Scientist: The target is a bacterial DUF4160 domain-containing protein, possibly just one domain of it: MPTICMFRGIKVYINYRDHLPPHFHAEYGEYSCCITIDDIELLNGCMPNKQLKMLYGWAALHQEELKEDWYLAKLQKELFSIEPLK

The starting design is an antibody Fv: VH: EVQLVQSGAEVKKPGESLKISCKGSGYTFTRSSIGWVRQMPGKGLEWMGDINPKNSKITYSEKFKVQVTISADKSISTAYLQWSSLKASDTAMYYCAREAERGSPYSSGALDYWGQGTLVTVSS VL: DIVMTQTPLSLSVTPGQPASISCRSSQSPPDKYPDLGRHWYLQKPGQSPQLLIYKASKRASGVPDRFSGSGSGTDFTLKISRVEAEDVGVYYCSQYYELPLTFGQGTKVEIK

Modelled complex:
Amino acid sequence: MPTICMFRGIKVYINYRDHLPPHFHAEYGEYSCCITIDDIELLNGCMPNKQLKMLYGWAALHQEELKEDWYLAKLQKELFSIEPLK
Amino acid sequence: EVQLVQSGAEVKKPGESLKISCKGSGYTFTRSSIGWVRQMPGKGLEWMGDINPKNSKITYSEKFKVQVTISADKSISTAYLQWSSLKASDTAMYYCAREAERGSPYSSGALDYWGQGTLVTVSS
Amino acid sequence: DIVMTQTPLSLSVTPGQPASISCRSSQSPPDKYPDLGRHWYLQKPGQSPQLLIYKASKRASGVPDRFSGSGSGTDFTLKISRVEAEDVGVYYCSQYYELPLTFGQGTKVEIK
């Protein structure tokens, strides 16, 4: 599971050759969720509201980078790290 | 100022070994993969494979997987293509090319800088 | 492997006239972002190939705005609004939205 970002106790990663729609995974303590890249919406799982809002903001700022990491993951190539929130 | 400089032309006989080189400069060598592209005389371009110099991960086109070995030495910013036993059908121009740096305007997968080519002639 | 088929394979153009080169892939792109892996290269006579268009439609550094790219589905097109003498050479499309990277067979552009 290639980690692409960590901030404020949240770990973000994208799985190689994951299914559509394009999404990333986030973990925070015992919580985990998937968030879509195009619409930046909770796809499944759960996340405390504060962390979910931070993830939405971070994803909006870095949407193009998330798309490129999704593309790289599809090809099973090395993903790049994305700047943490603030 | 990114440059890829390849080793000079080679004239070989069938059965001989050969290792050609591609030296990168003007960028951080470990931040980009280096691909190899064959162009047979009068023909188009064929991607042979690439190497990520950071972790030495190699991807081969299946056509070339048993024909050549791709390698790199990151301490001298150099990638290599080698044959253990050349065939006349290996006569071609061989280019190295850099895959665009991650996070660049070109994104991964674009071959944004190319070497000058190494002509390999294999004749009996 | 994805086969990229270019049409035409040869094109003879009067200077100042438009040119269009089509590239068609053998399979539908399996990923949502196939534009990231769609590129065009130009190989001028006696030279190495050079990147011309990346991400389907974006011009590489130094490429004049008379060059444009577009694509959807299996189709990918390069257009030159007004061909100039310096545009002669062989144009190659490529895809890298599946492994291995594959090139089209090339389109030779000449001046009439």

How does it sit on the target?

Colleague: The structures are computed rather than measured, so every effect on binding is a prediction too. H: and L: mark the heavy and light chains, each numbered sequentially, and target residues have no prefix.

The heavy chain holds a target loop. H:D50 and H:E99 form salt bridges with K77, H:K54 and H:R102 do so with E78, and H:N52 and H:K57 hydrogen-bond to E78 and the Q76 backbone, respectively. The light chain covers the adjoining helix, with L:D31 at W70 and K74, L:L36 at K67 and Y71, L:K55 at E68, and L:Y96 spanning Y71 and K77. L:K32 and L:Y33 reach P22 and D38.

Scientist: What does L:D31R do in CDR-L1?

Colleague: It ranks far worse than the parent, meaning the best design so far. The aspartate hydrogen-bonds to W70 and rests against K74, whereas the variant cannot be placed reliably. A long, positive side chain plausibly fits poorly beside that lysine.

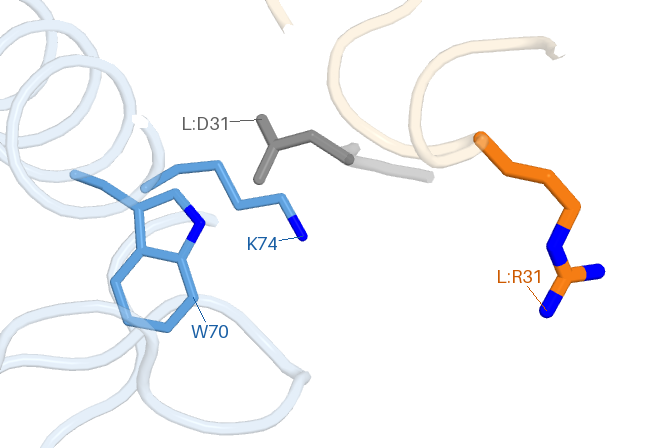
L:D31R laid onto the parent's pose near W70 and K74, with the old side chain gray, the new one orange and target residues blue. Here and below, any dashes link polar atoms that lie close in one sampled model; some don't hold up in repeat predictions, and the text doesn't count them.

Scientist: And L:L99D, in CDR-L3?

Colleague: The ranking hardly moves, so the parent stays. Leucine and aspartate both only graze L75. Elsewhere, H:S108 gains a backbone hydrogen bond to Y71, and L:K32 loses its salt bridge with D38.

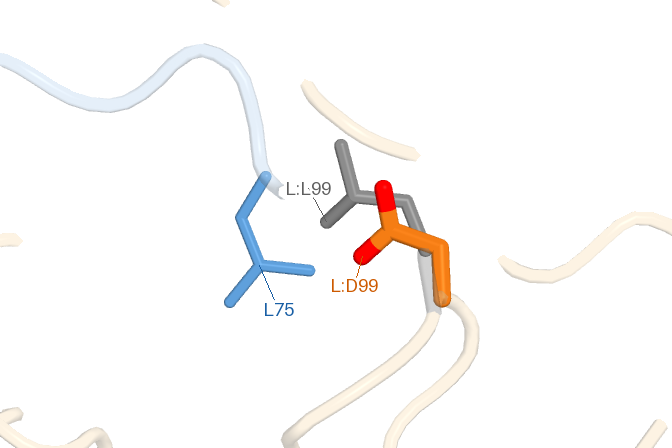
L:L99D beside target L75.

Scientist: What about L:K55E in CDR-L2?

Colleague: That replacement ranks far worse. The lysine pairs with E68, and with glutamate no dependable pose emerges. The likely cause is that an attraction becomes a repulsion between acids.

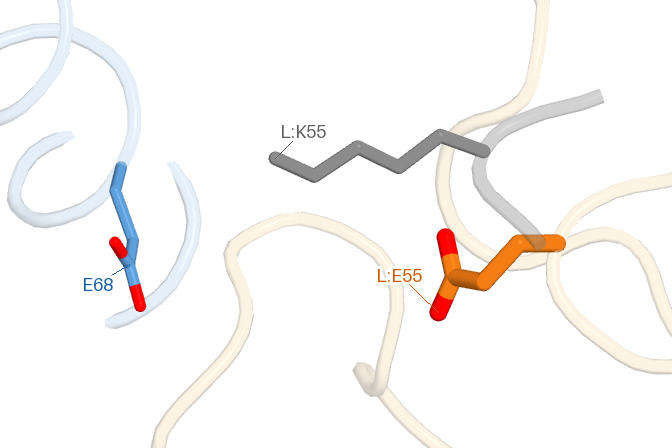
L:K55E beside target E68.

Scientist: How does L:K32M fare in CDR-L1?

Colleague: It ranks level with the parent and is not kept. Lysine lies against P22 and pairs with D38, while methionine leans on K74. The H:S108 backbone bond to Y71 appears, and L:D31 loses its bond to W70. The D38 salt bridge looks dispensable.

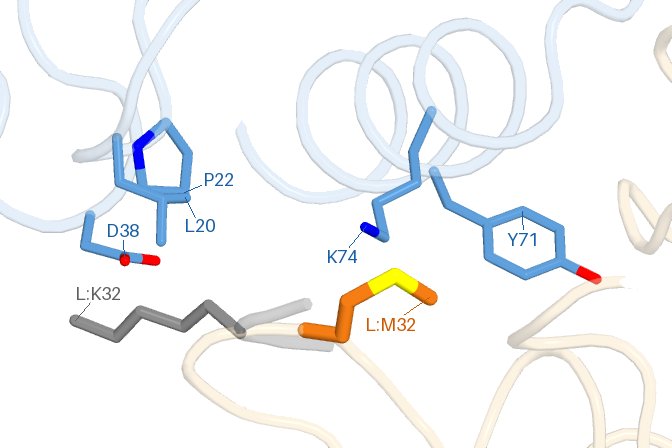
L:K32M with target L20, P22, D38, Y71 and K74.

Scientist: What happens with H:R102K in CDR-H3?

Colleague: It ranks about the same, leaving the parent in place. Lysine preserves the salt bridge with E78 and the contact with F80, and also packs against E78, though L:D31 loses its bond to W70. Either long, positive side chain seems to serve.

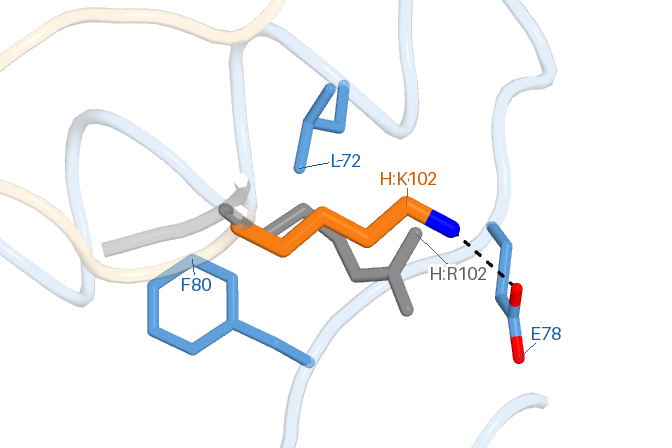
H:R102K with target L72, E78 and F80.

Scientist: And H:S33D in CDR-H1?

Colleague: This step ranks far better and becomes the parent. Serine has no lasting contact, but aspartate joins H:D50 and H:E99 in pairing with K77. In this parent, extra negative charge around that lysine probably helps, even though the L:K55 salt bridge to E68 and the L:Y96 hydrogen bond to K77 drop out.

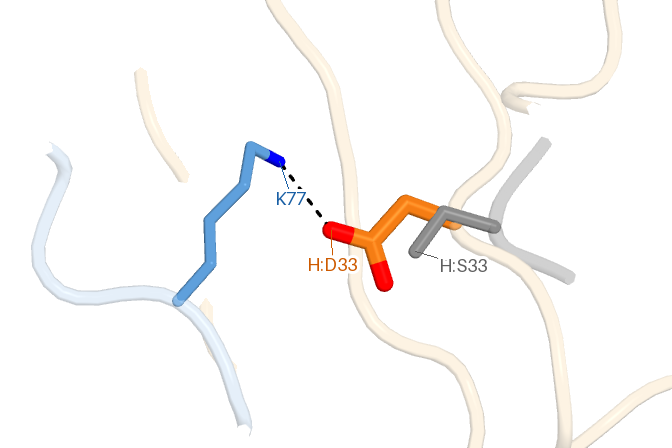
H:S33D beside target K77.

Scientist: What comes of H:D50T + H:S107I + H:S108M, across CDR-H2 and CDR-H3?

Colleague: Together they rank far worse. H:T50 gives up the salt bridge with K77, and H:I107 only brushes the target, much as serine does. H:S108 hydrogen-bonds to E68 through both backbone and side chain and touches L72, whereas methionine simply packs against E68 and Y71. L:K55 regains E68 nonetheless. Lost polar contacts may explain the fall, but no single replacement can be blamed.

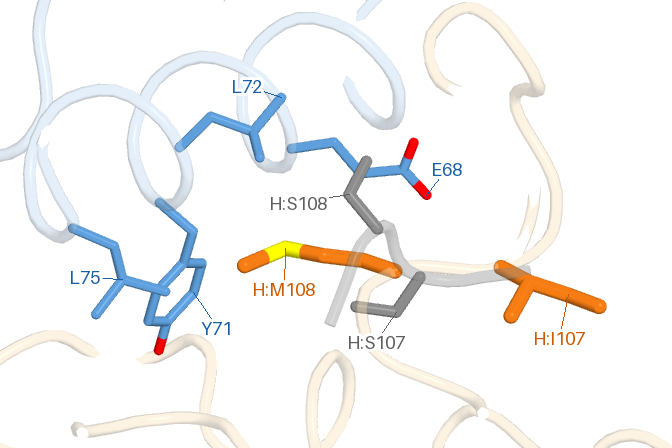
H:S107I + H:S108M with target E68, Y71, L72 and L75.

Scientist: What does L:L99D do on the parent carrying H:D33?

Colleague: Again the rank is essentially unchanged, and the parent stays. Either side chain sits at the fringe of L75, while H:K54 picks up packing against E78.

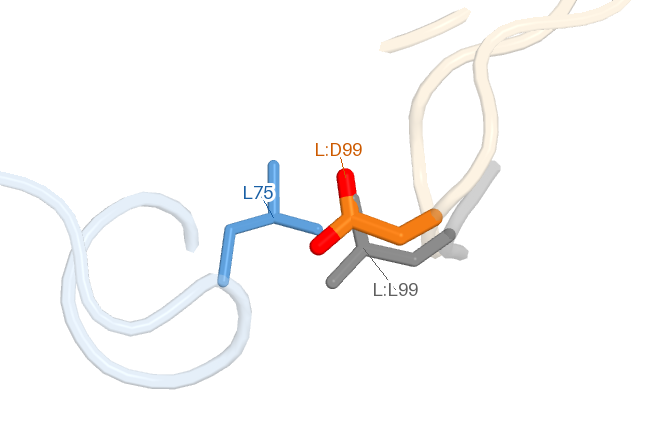
L:L99D next to target L75.

Scientist: How about H:G109L + L:K32G + L:L99D?

Colleague: The combination ranks better, and all three carry forward. In CDR-H3, H:G109 scarcely reaches Y71, while leucine settles against Y71, L72 and K77. L:G32 gives up the contact with P22, and L:D99 stays marginal. The H:S108 backbone bond to Y71 and the L:K55 salt bridge with E68 also form. Leucine covering a largely nonpolar patch is an attractive explanation, but this step does not isolate it.

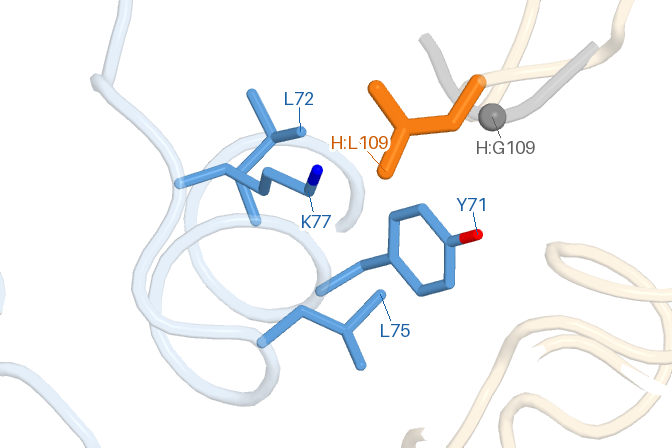
H:G109L with target Y71, L72, L75 and K77.

Scientist: What is the effect of H:R102V + L:P30F + L:L36V?

Colleague: It ranks worse than the parent. H:V102 touches F80 but cannot pair with E78 as arginine does. In CDR-L1, L:F30 only skims L20, where proline packs, and the shorter L:V36 keeps Y71 but loses K67. H:K57 also loses its bond to the Q76 backbone. Any of these losses could contribute.

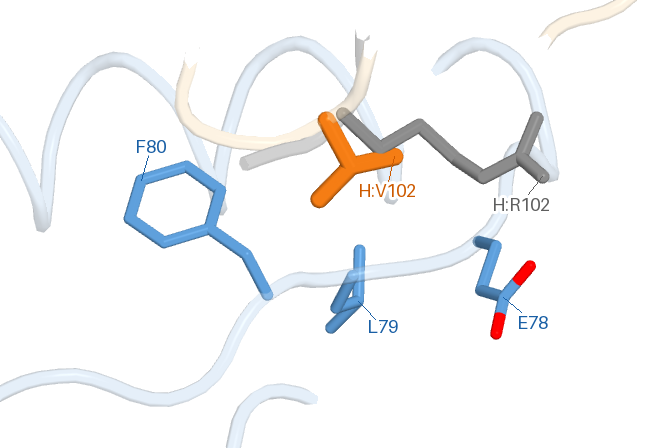
H:R102V with target E78, L79 and F80.

Scientist: And H:D33Y?

Colleague: It ranks roughly even, so aspartate stays. Tyrosine trades the salt bridge for packing along K77 and a hydrogen bond to the E78 backbone. H:E99 loses its pairing with K77, and H:S108 its bond to E68. The new contacts may compensate, suggesting that charge is not the only way to use this position.

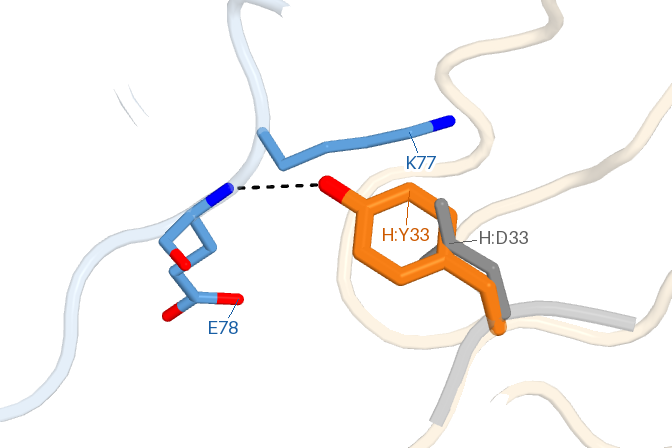
H:D33Y with target K77 and E78.

Scientist: Where does H:D33G + L:D31S + L:Y97F land?

Colleague: It ranks alongside the parent and is not adopted. H:G33 and H:E99 have no salt bridge with K77, L:S31 lacks the one L:D31 now makes with K74, and L:F97 loses tyrosine's backbone bond to K74. The contacts don't explain why this costs so little, but neither replaced aspartate appears essential in this setting.

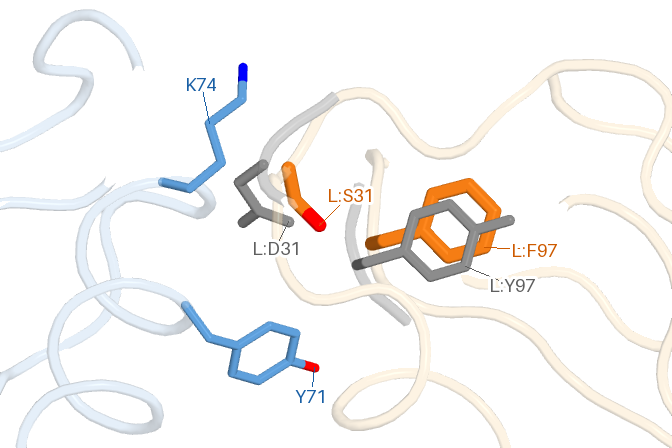
L:D31S + L:Y97F near target Y71 and K74, with the parent laid onto the new pose.

Scientist: What about H:R102D + H:L109V + L:L36D?

Colleague: That set ranks far worse. It yields no trustworthy pose, so only the parent's contacts offer clues. H:D102 would face the like-charged E78, H:V109 would have less reach toward Y71, L72 and K77, and L:D36 would put a charge where leucine lies against K67 and Y71. Their effects cannot be separated.

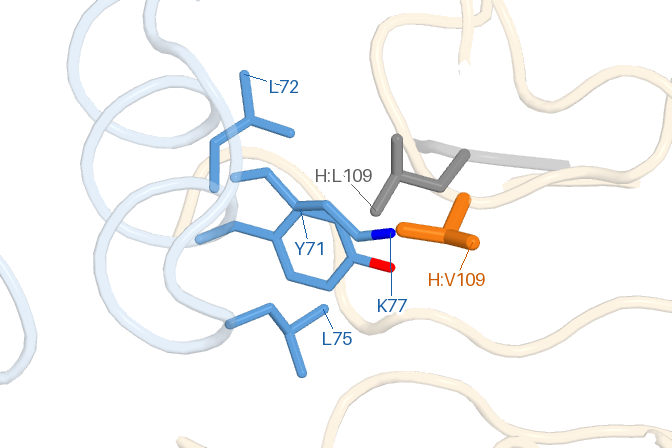
H:L109V laid onto the parent's pose, with target Y71, L72, L75 and K77.

Scientist: How does H:P105G fare in CDR-H3?

Colleague: There is no real change in rank, and proline stays. Neither residue holds a contact with the target. L:L36 gains packing against E68, while H:S108 loses its hydrogen bond there.

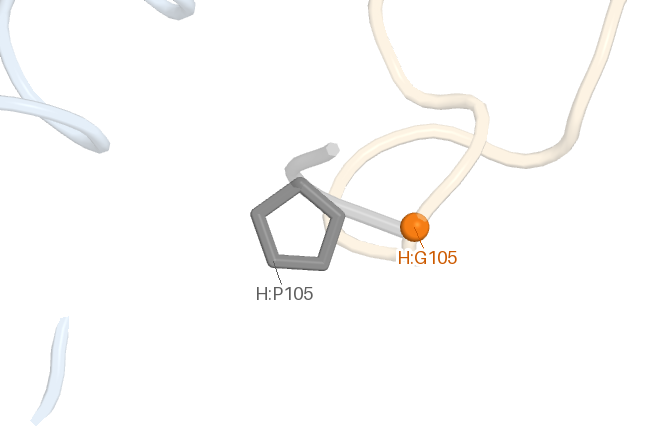
H:P105G with the parent laid onto the new pose and no target residue close enough to draw.

Scientist: And H:S108R, in the same loop?

Colleague: The variant ranks far worse. Serine hydrogen-bonds to E68 and nestles against Y71, bonding to it through the backbone. Arginine reaches instead to L72 and E78, while H:R102 loses packing against E78 and H:L109 against K77. Methionine here also belongs to a far worse design, so the site probably suits a small side chain.

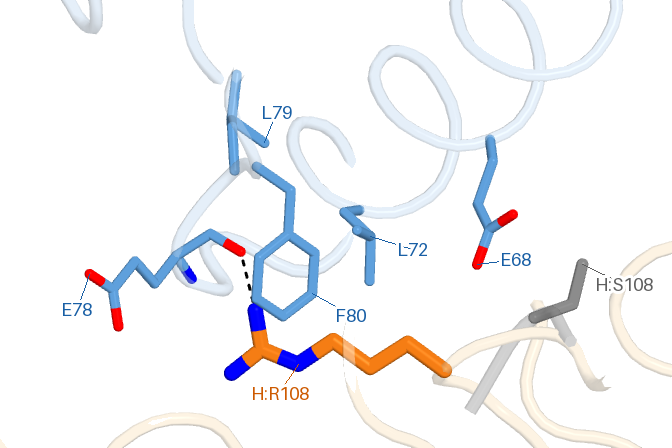
H:S108R near target E68, L72, E78, L79 and F80, with the parent laid onto the new pose.

Scientist: What does L:Y97H do in CDR-L3?

Colleague: It ranks better and becomes the parent. Tyrosine's backbone hydrogen bond to K74 goes, and histidine only grazes Y71 and L75. Meanwhile L:D31 exchanges its K74 salt bridge for a backbone bond to W70 and packing against Y71. Histidine's own contacts don't explain the gain, which may be indirect.

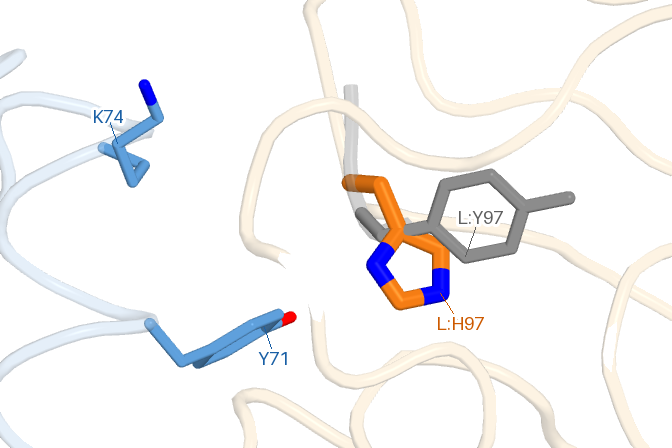
L:Y97H with target Y71 and K74.

Scientist: And L:K55H?

Colleague: This one ranks far worse, so lysine stays. Histidine rests against Y71 instead of pairing with E68. H:S108 loses its E68 hydrogen bond and Y71 packing, and H:N52 its bond to E78. As with glutamate, removing a long, positive side chain near E68 seems to unsettle the wider interface, although the salt bridge itself is not present in every parent.

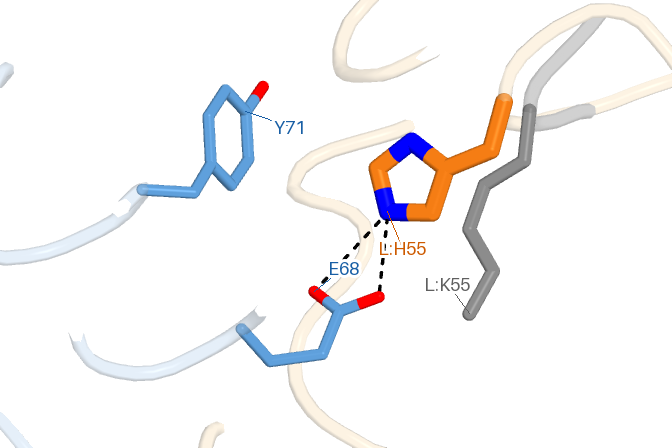
L:K55H with target E68 and Y71.

Scientist: Which design is best overall?

Colleague: The one carrying H:S33D + H:G109L + L:K32G + L:Y97H + L:L99D, which ranks far better than the start and has a confidently predicted interface. Its sequence is: VH: EVQLVQSGAEVKKPGESLKISCKGSGYTFTRSDIGWVRQMPGKGLEWMGDINPKNSKITYSEKFKVQVTISADKSISTAYLQWSSLKASDTAMYYCAREAERGSPYSSLALDYWGQGTLVTVSS VL: DIVMTQTPLSLSVTPGQPASISCRSSQSPPDGYPDLGRHWYLQKPGQSPQLLIYKASKRASGVPDRFSGSGSGTDFTLKISRVEAEDVGVYYCSQYHEDPLTFGQGTKVEIK

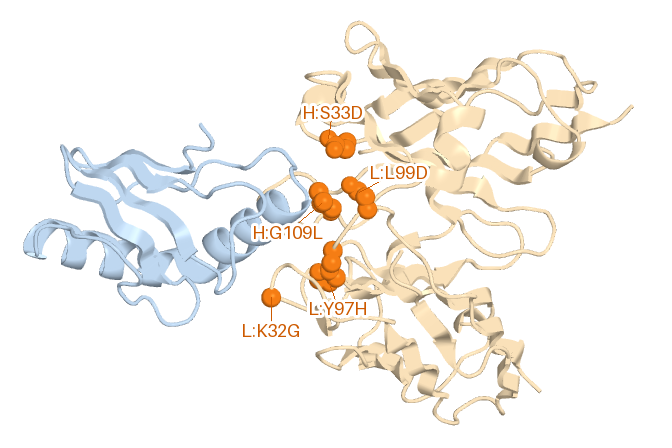
The whole final complex, with the target pale blue, the binder pale orange and side chains that differ from the start as orange spheres.

Scientist: So what does this target want from a binder?

Colleague: The predictions favor complementary charges around a packed helix face. K77 suits acids at H:D33, H:D50 and H:E99, although in a later parent H:33 also accepts tyrosine, or glycine with other replacements. E78 suits the polar H:N52, the positive H:K54 and a long, positive residue at H:102 that also reaches F80. E68 favors lysine at L:55 and a small hydrogen-bonding residue at H:108.

Along the helix, the favored design sets nonpolar and aromatic side chains, H:L109, L:L36 and L:Y96, around Y71, with L:Y33 against W70, though none is tested alone. Histidine is preferred to tyrosine at L:97, while L:32, L:99 and H:105 tolerate the replacements tried.

The predictions argue against arginine at L:31, bulk at H:108, and glutamate or histidine at L:55. Less certainly, since the evidence comes from combinations, they also discourage removing the acid at H:50 or the positive charge at H:102, and shortening the leucines that meet Y71.